Side-chain swaps in a minibinder against a Bacteroidales glycosyl transferase

How can a small helical protein cover a surface that is greasy in one place and charged in the next? This site, on a glycosyl transferase family 1 domain-containing protein from Bacteroidales, mixes aromatic and aliphatic side chains with lysines, arginines and glycine-rich loops. Burying the greasy parts is generally favorable, but each polar group taken out of water needs a new partner.

Target sequence: MKIVYCIKSLHPSGGTERVLTTKMNFLAEHTECSVYVILQDEQGAPFFQLSPKVHRISLRVKGKRDYRIALEQTLISLRPDVTVCVGGQELSFINDLKDGSKKVLEFHYTKNFLVNFVKGIRRIPFKSLHLLKVWLIQKRLAHYVKKFDLVVGLTARDVQLWGSPVNMTYVYNPLSFRSSVKSTTQNKEIISVGSFTPAKGMDLLVEAFGRIALRYPDWRLSIYGSGQDYNLLKELIAQYHIESQVSLYEPVRNIGDKMVESSIYAFPSRSDGFGLVLTEAMECGLPCVAFDCECGPREILSPDTGILVPPQDINGFAHALARLMDSDSLRKNMGERAAEEVSRFYPENIMPRWLELFNKLVKNSL

Starting binder, 72 residues long: PSKRERAIAEFTAEMYRLIDEVDVLFAQLLKLILDGDSKEKIKAKYEETMDKIDDLFNVMYNIVMLQDSLHD

Predicted complex (target, then binder):
Amino acid sequence: MKIVYCIKSLHPSGGTERVLTTKMNFLAEHTECSVYVILQDEQGAPFFQLSPKVHRISLRVKGKRDYRIALEQTLISLRPDVTVCVGGQELSFINDLKDGSKKVLEFHYTKNFLVNFVKGIRRIPFKSLHLLKVWLIQKRLAHYVKKFDLVVGLTARDVQLWGSPVNMTYVYNPLSFRSSVKSTTQNKEIISVGSFTPAKGMDLLVEAFGRIALRYPDWRLSIYGSGQDYNLLKELIAQYHIESQVSLYEPVRNIGDKMVESSIYAFPSRSDGFGLVLTEAMECGLPCVAFDCECGPREILSPDTGILVPPQDINGFAHALARLMDSDSLRKNMGERAAEEVSRFYPENIMPRWLELFNKLVKNSL
Amino acid sequence: PSKRERAIAEFTAEMYRLIDEVDVLFAQLLKLILDGDSKEKIKAKYEETMDKIDDLFNVMYNIVMLQDSLHD
């Protein structure tokens, strides 16, 4: 089976690029699939290591018209069985191309991701008018969703938010790494990892920790990331007088080592796609505290592996952190359960479902 | 500013430019409808407006994806 993935670039270090690289590598290395990635505008080397068995095609086009021409010519030449759209500029035209391949839309974001983006813009005038435009965009997206042979969402809940279209299903994202070393959960450190944007909610985490930090002077909070909220986070840390306990770190490549050295993972997102970082924390043996944001955490965590807190309930989040901080045995037990339960997200347990979907899609074309 | 920060700033400027263009196109479309103009003109303006909305989606998508990146 010949499978083509379309994406603008693999140079960014985001969750989409990580998941797509993990999936393409698995298909190319461990199945009979011929895997191609078509890059609209490469912008640099792939951030995540791409298998040499994945065929890379760089179009080097910036505009939608040039992209349409180059993509159609490339697909007609390749004659793939399946072409996967990830949500780039091709979304508006890929179903009109004459290459004859089955077309799949793979979501790396939830239905409401733009609503959540606009709600997270700080001090935006006429926010209601911007939300109206996003509503129209969502209607336009729903129109394109109907045109695909298959649409694959991130979670069962996100499929329900779309109204359970007949051409839509879900497949959980596969875990991108394995750890042979697990956290002891004994170091007095809370870790969180993610971009410093309103969606990732690091401001809510700093506030939650700030409300309890004086009761736990030997506990530290380590936050890894970068982004627009950096100065806001520094201001909040100063406001709560917790500079001695909270550190903001630049992104690191060895984040699994940092997770293993910590004892609690905090997932304070207001909104997220799947929440891949939760599965990474579980692989490292961390109990998790998460806001129950719309789609991911409730399908990843169980009561045995973490504590779900109502969205934006800062006091509830602080209480959940304190429960884990107070009990060595609770941290240890939840961390061990997390490391056990996360195996359901291993590529060898996720990717067979993708193969089944692709095989069914191609068989029906015959 | 970093390469990523410059790219986000460029897309953000483009986002606001596209918002303004969409607002103008909606006003023009509404006027054609209220004036009872030809079906052909209304359809053409509608399609032009929706194409610009697709462009706005792509720019907002790029901002969100770049903001999700942890490295430059």

All structures and effects described here come from computation, and none from experiment. Each candidate is made from the current lead, the best design so far, and compared with it.

Candidate 1. True or false: D54E would cost the binder some of its binding to the target? Prediction: True, and the loss is large. Asp54, on the binder's second helix, forms a salt bridge with target Arg140 and a hydrogen bond to Tyr144, resting against both. With Glu54, the binder cannot be placed reliably. The charge is unchanged, so the likely trouble is the extra methylene, which would carry the carboxylate past its partners. Asp54 stays.

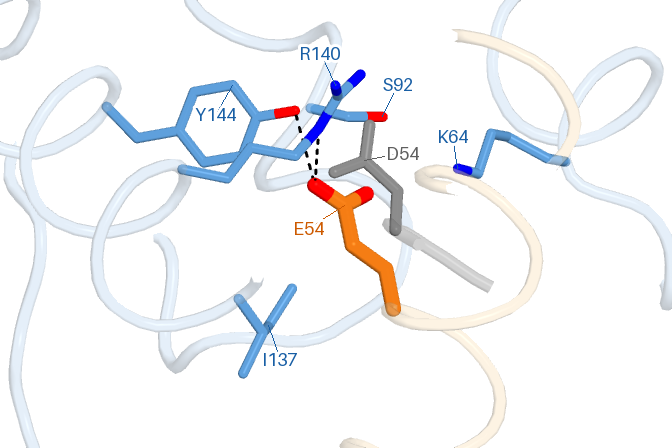
D54E near target Arg140 and Tyr144, with the old side chain in gray, the new one in orange and target residues in blue. Only one of the repeated predictions is pictured each time, with dashes for its possible hydrogen bonds; only those that persist from model to model count as bonds in the text.

Candidate 2. Is the D68G variant a stronger or weaker binder than the current lead? Prediction: Weaker. At the end of the second helix, binder Asp68 pairs with target Lys200 and hydrogen-bonds to the backbone of target Gly15. Glycine has no side chain for either job and may also loosen the helix, though the variant yields no trustworthy model in which to check this. Asp68 stays.

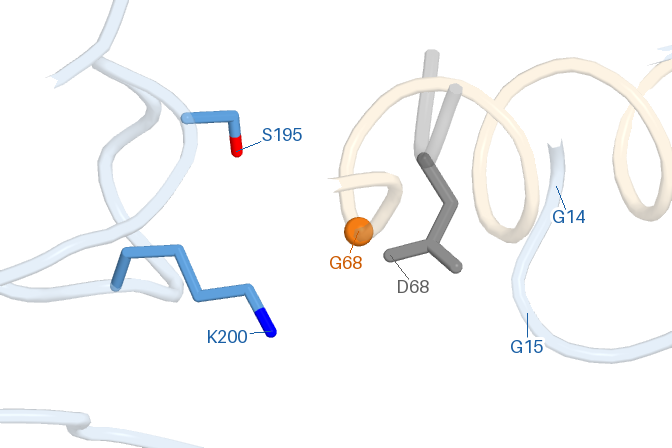
D68G beside target Gly14, Gly15, Ser195 and Lys200.

Candidate 3. V22I: keep or toss, binding-wise? Prediction: Keep; binding improves. Val22, on the binder's first helix, makes no consistent contact with the target, whereas Ile22 lies against target Lys133. Lysine has a long hydrocarbon stem beneath its charge, and one more carbon probably helps the binder cover it. V22I joins the current lead.

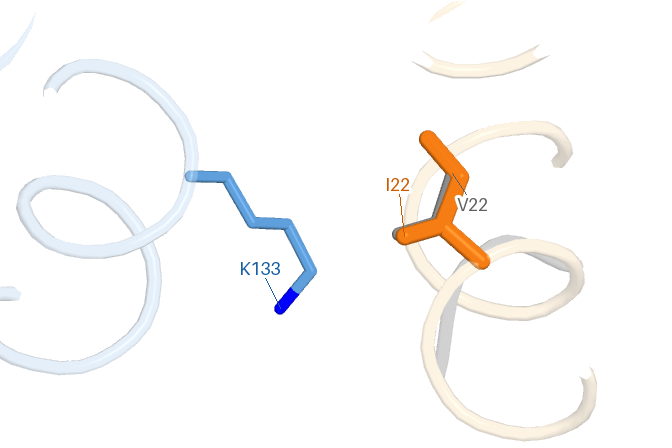
V22I beside target Lys133.

Candidate 4. True or false: Y16I+M65V would weaken the binder's hold? Prediction: True, by a wide margin. Binder Tyr16, on the first helix, only grazes target Ile121, Ile124 and His130, while Met65, on the second, rests on target Thr16. The variant finds no convincing position on the target. Those modest contacts hardly explain so large a loss, and this pair alone cannot show which swap is responsible. Neither is kept.

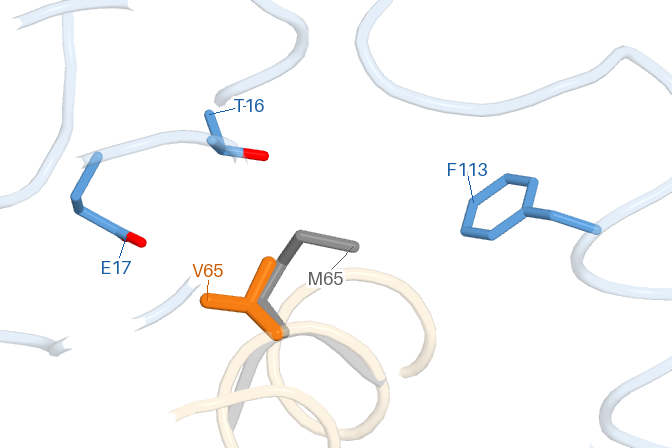
M65V near target Thr16, Glu17 and Phe113, with the variant laid onto the earlier design's pose.

Candidate 5. Does Y61S make a stronger or weaker binder than the current lead? Prediction: Much weaker. Tyr61, on the binder's second helix, sets its ring against target Tyr109 and Phe113. Serine keeps a hydroxyl but gives up the ring, presumably leaving a gap in this aromatic cluster, and no dependable complex emerges. Tyr61 stays.

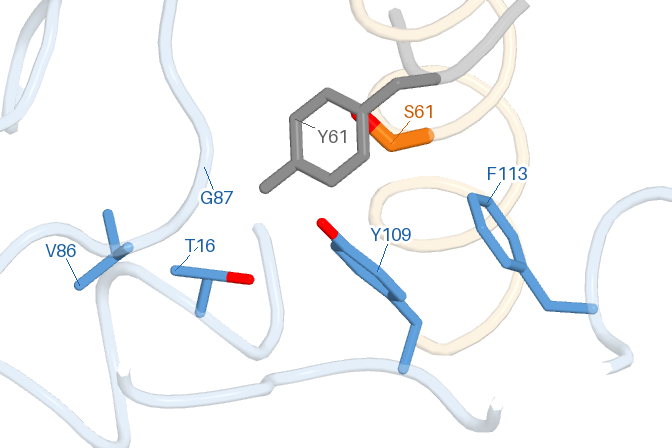
Y61S near target Val86, Gly87, Tyr109 and Phe113.

Candidate 6. Y61Q: keep or toss? Prediction: Toss; binding worsens sharply. Glutamine reaches farther than serine, yet the binder's placement is again uncertain. Together, the two results suggest that target Tyr109 and Phe113 need a broad, flat partner, which neither polar replacement supplies.

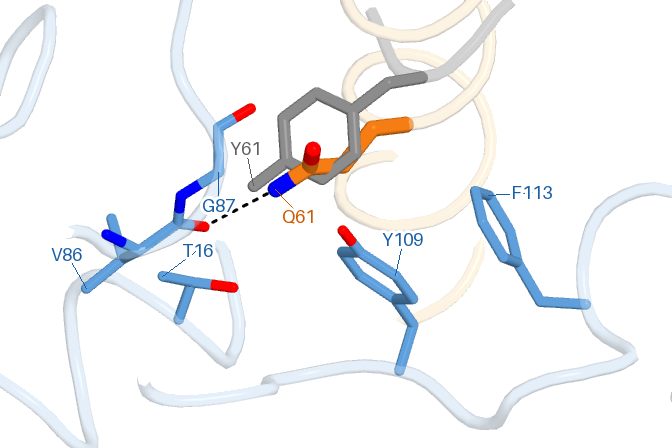
Y61Q with target Thr16, Val86, Gly87, Tyr109 and Phe113.

Candidate 7. True or false: I19Q+M50Y would cost some binding? Prediction: False; binding is retained at about the same level. On the binder's first helix, Gln19 preserves isoleucine's contact with target Lys133 and also touches and hydrogen-bonds to His130. On the second, Tyr50 lies against target Arg140 as methionine does. The new bond may only repay the cost of taking an amide out of water, or the swaps may offset each other. Neither is carried forward.

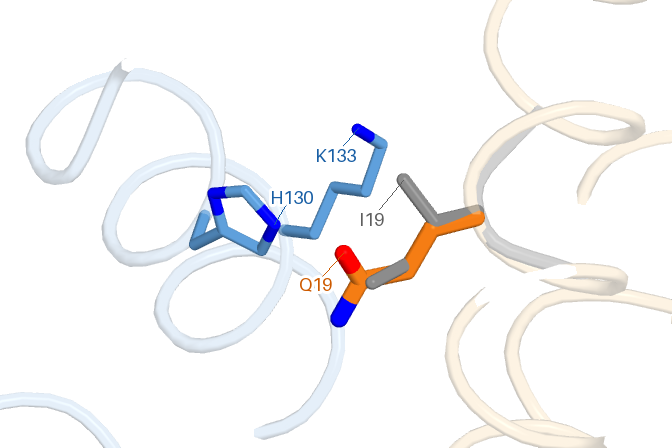
I19Q beside target His130 and Lys133.

Candidate 8. Is the H71N variant stronger or weaker than the current lead? Prediction: Neither, about on par with it. His71, in the binder's tail loop, touches target Ser13, Phe47, Pro251, Val252 and Arg253. Asn71 gives up the last three but meets Pro12 and adds hydrogen bonds to target His11 and Ser13. Nearby, binder Ser69 gains bonds to Ser13, while binder Leu70 leaves target Gly194. This looks like an even trade of packing for hydrogen bonding, and His71 stays.

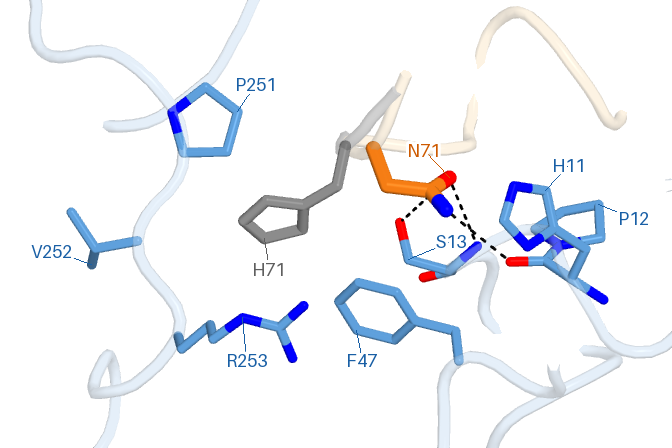
H71N among target His11, Pro12, Ser13, Phe47, Pro251, Val252 and Arg253.

Candidate 9. F11Y+I19M: keep or toss, binding-wise? Prediction: Keep; binding improves. Both swaps sit on the binder's first helix. Phe11 only brushes target Lys8, but Tyr11, with its added hydroxyl, hydrogen-bonds to it. Ile19 touches target Lys133, and the longer, more flexible Met19 reaches His130 as well. Either change could account for the gain, and both enter the current lead.

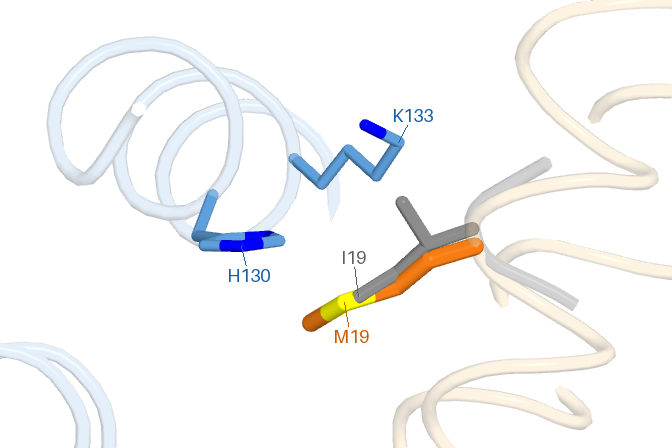
I19M beside target His130 and Lys133.

Candidate 10. True or false: M65V on its own would cost some binding? Prediction: False; binding is about the same. Binder Met65 now only skims target Thr16 and Phe113, and Val65 settles against Tyr109. Added contacts elsewhere, including binder Met60 with target Val134, bring no net benefit, so Met65 stays. This points to Y16I, or the combination, as the trouble in candidate 4, although the current lead has changed since then.

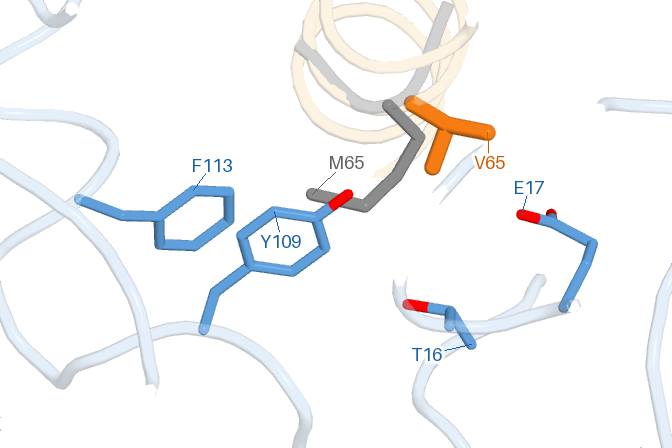
M65V near target Thr16, Glu17, Tyr109 and Phe113.

Candidate 11. Is the V64L variant a stronger or weaker binder than the current lead? Prediction: Far weaker. Val64, on the binder's second helix, sits against target Phe113 and Phe117, and Leu64 touches the same rings, so the contacts do not explain the loss. Possibly the space fits valine closely and the larger leucine disturbs the packing around it. Val64 stays.

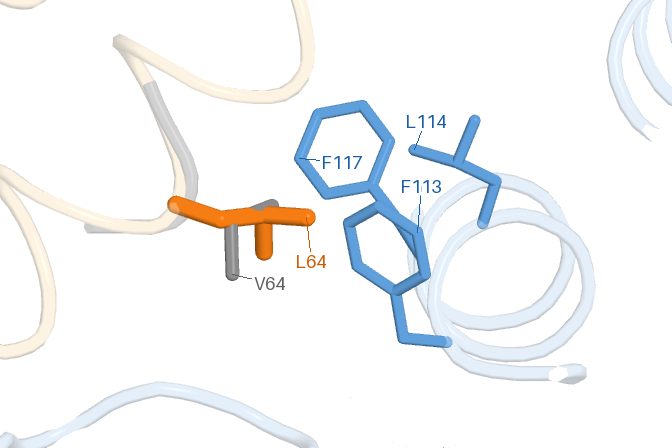
V64L beside target Phe113, Leu114 and Phe117.

Candidate 12. D68T: keep or toss? Prediction: Toss; binding falls steeply. Binder Asp68 forms a salt bridge with target Lys200, whereas neutral Thr68 makes only glancing contact with Gly14, Ser195 and Lys200. Binder His71 also loses touch with target Arg253. Since glycine and threonine both do worse, the carboxylate seems to be what secures this end of the helix.

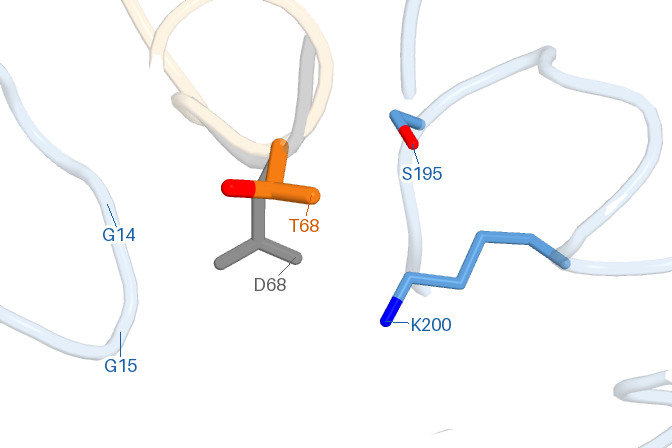
D68T near target Gly14, Gly15, Ser195 and Lys200.

Candidate 13. True or false: I22V would cost the binder some of its binding? Prediction: True, binding weakens. Binder Val22 still touches target Lys133 here, presumably covering less of it than isoleucine does. The distant hydrogen bond from binder Arg4 to target Ser226 also disappears, for no evident reason. The result agrees with candidate 3, and Ile22 stays.

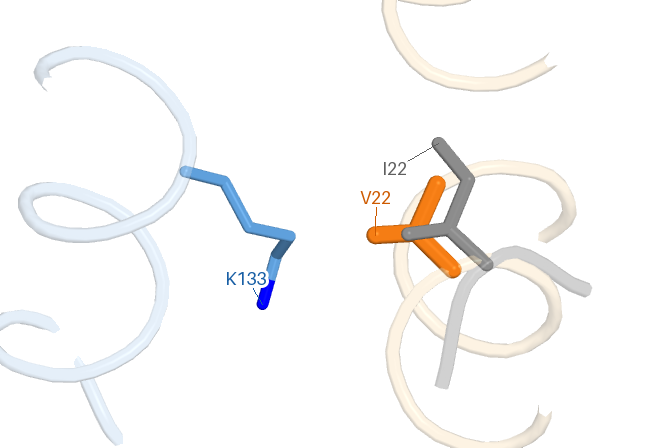
I22V beside target Lys133.

Candidate 14. Does F57Y make a stronger or weaker binder than the current lead? Prediction: Stronger. Phe57, on the binder's second helix, nestles among target Leu91, Tyr109, Phe113, Leu114, Ile137 and Leu141. Tyr57 keeps all of these but Tyr109, and it touches target Gly87 and hydrogen-bonds to its backbone. That partner probably makes a hydroxyl affordable in so greasy a pocket. Binder Tyr16, Met60 and Tyr61 also gain contact with target His130, Val134 and Gly88, respectively. F57Y is kept.

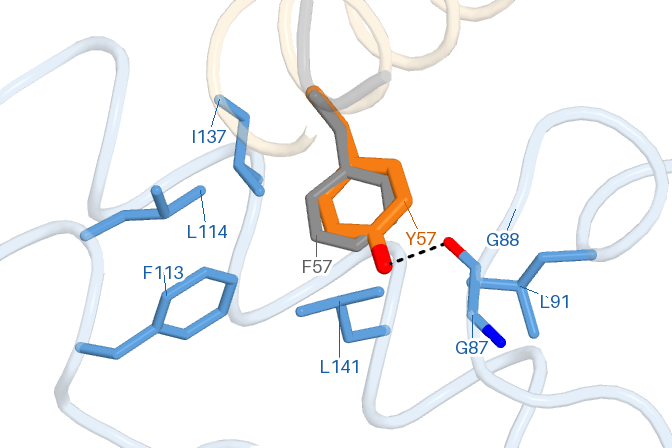
F57Y among target Gly87, Leu91, Phe113, Leu114, Ile137 and Leu141.

The best design overall carries F11Y+I19M+V22I+F57Y. It is predicted to bind far better than the start, and its interface is modelled with confidence.

Final sequence: PSKRERAIAEYTAEMYRLMDEIDVLFAQLLKLILDGDSKEKIKAKYEETMDKIDDLYNVMYNIVMLQDSLHD

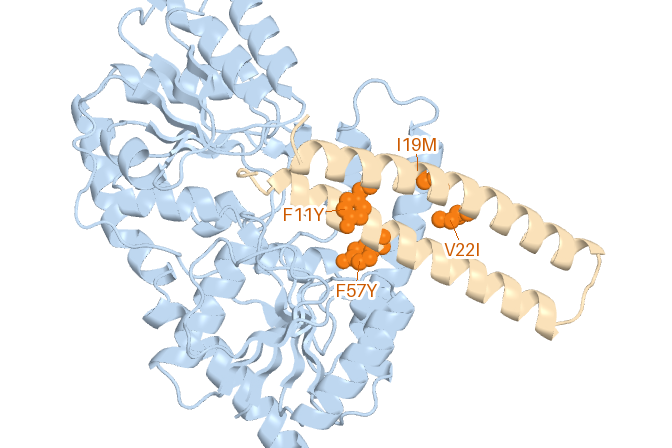
The whole final complex, with the target in pale blue, the binder in pale orange and the side chains that differ from the start as orange spheres.

What does this target want from a binder? The predictions favor a closely fitted hydrophobic core on the second helix, with Tyr57, Tyr61 and Val64 gathered around target Phe113. In the final model, both tyrosines also hydrogen-bond to the target's backbone. Aspartates flank this core. Binder Asp54 engages target Arg140 and Tyr144, while Asp68 pairs with target Lys200 in earlier models and bonds to Tyr109 in the final one.

On the first helix, the predictions favor isoleucine at 22 against target Lys133, and Tyr11 with Met19, judged only as a pair, reaching target Lys8 and His130. Binder Tyr16 is probably worth preserving, while position 65 tolerates valine and 71 tolerates asparagine. They argue against lengthening Asp54 or Val64, trading the ring at 61 for a smaller polar side chain, or removing the acid at 68.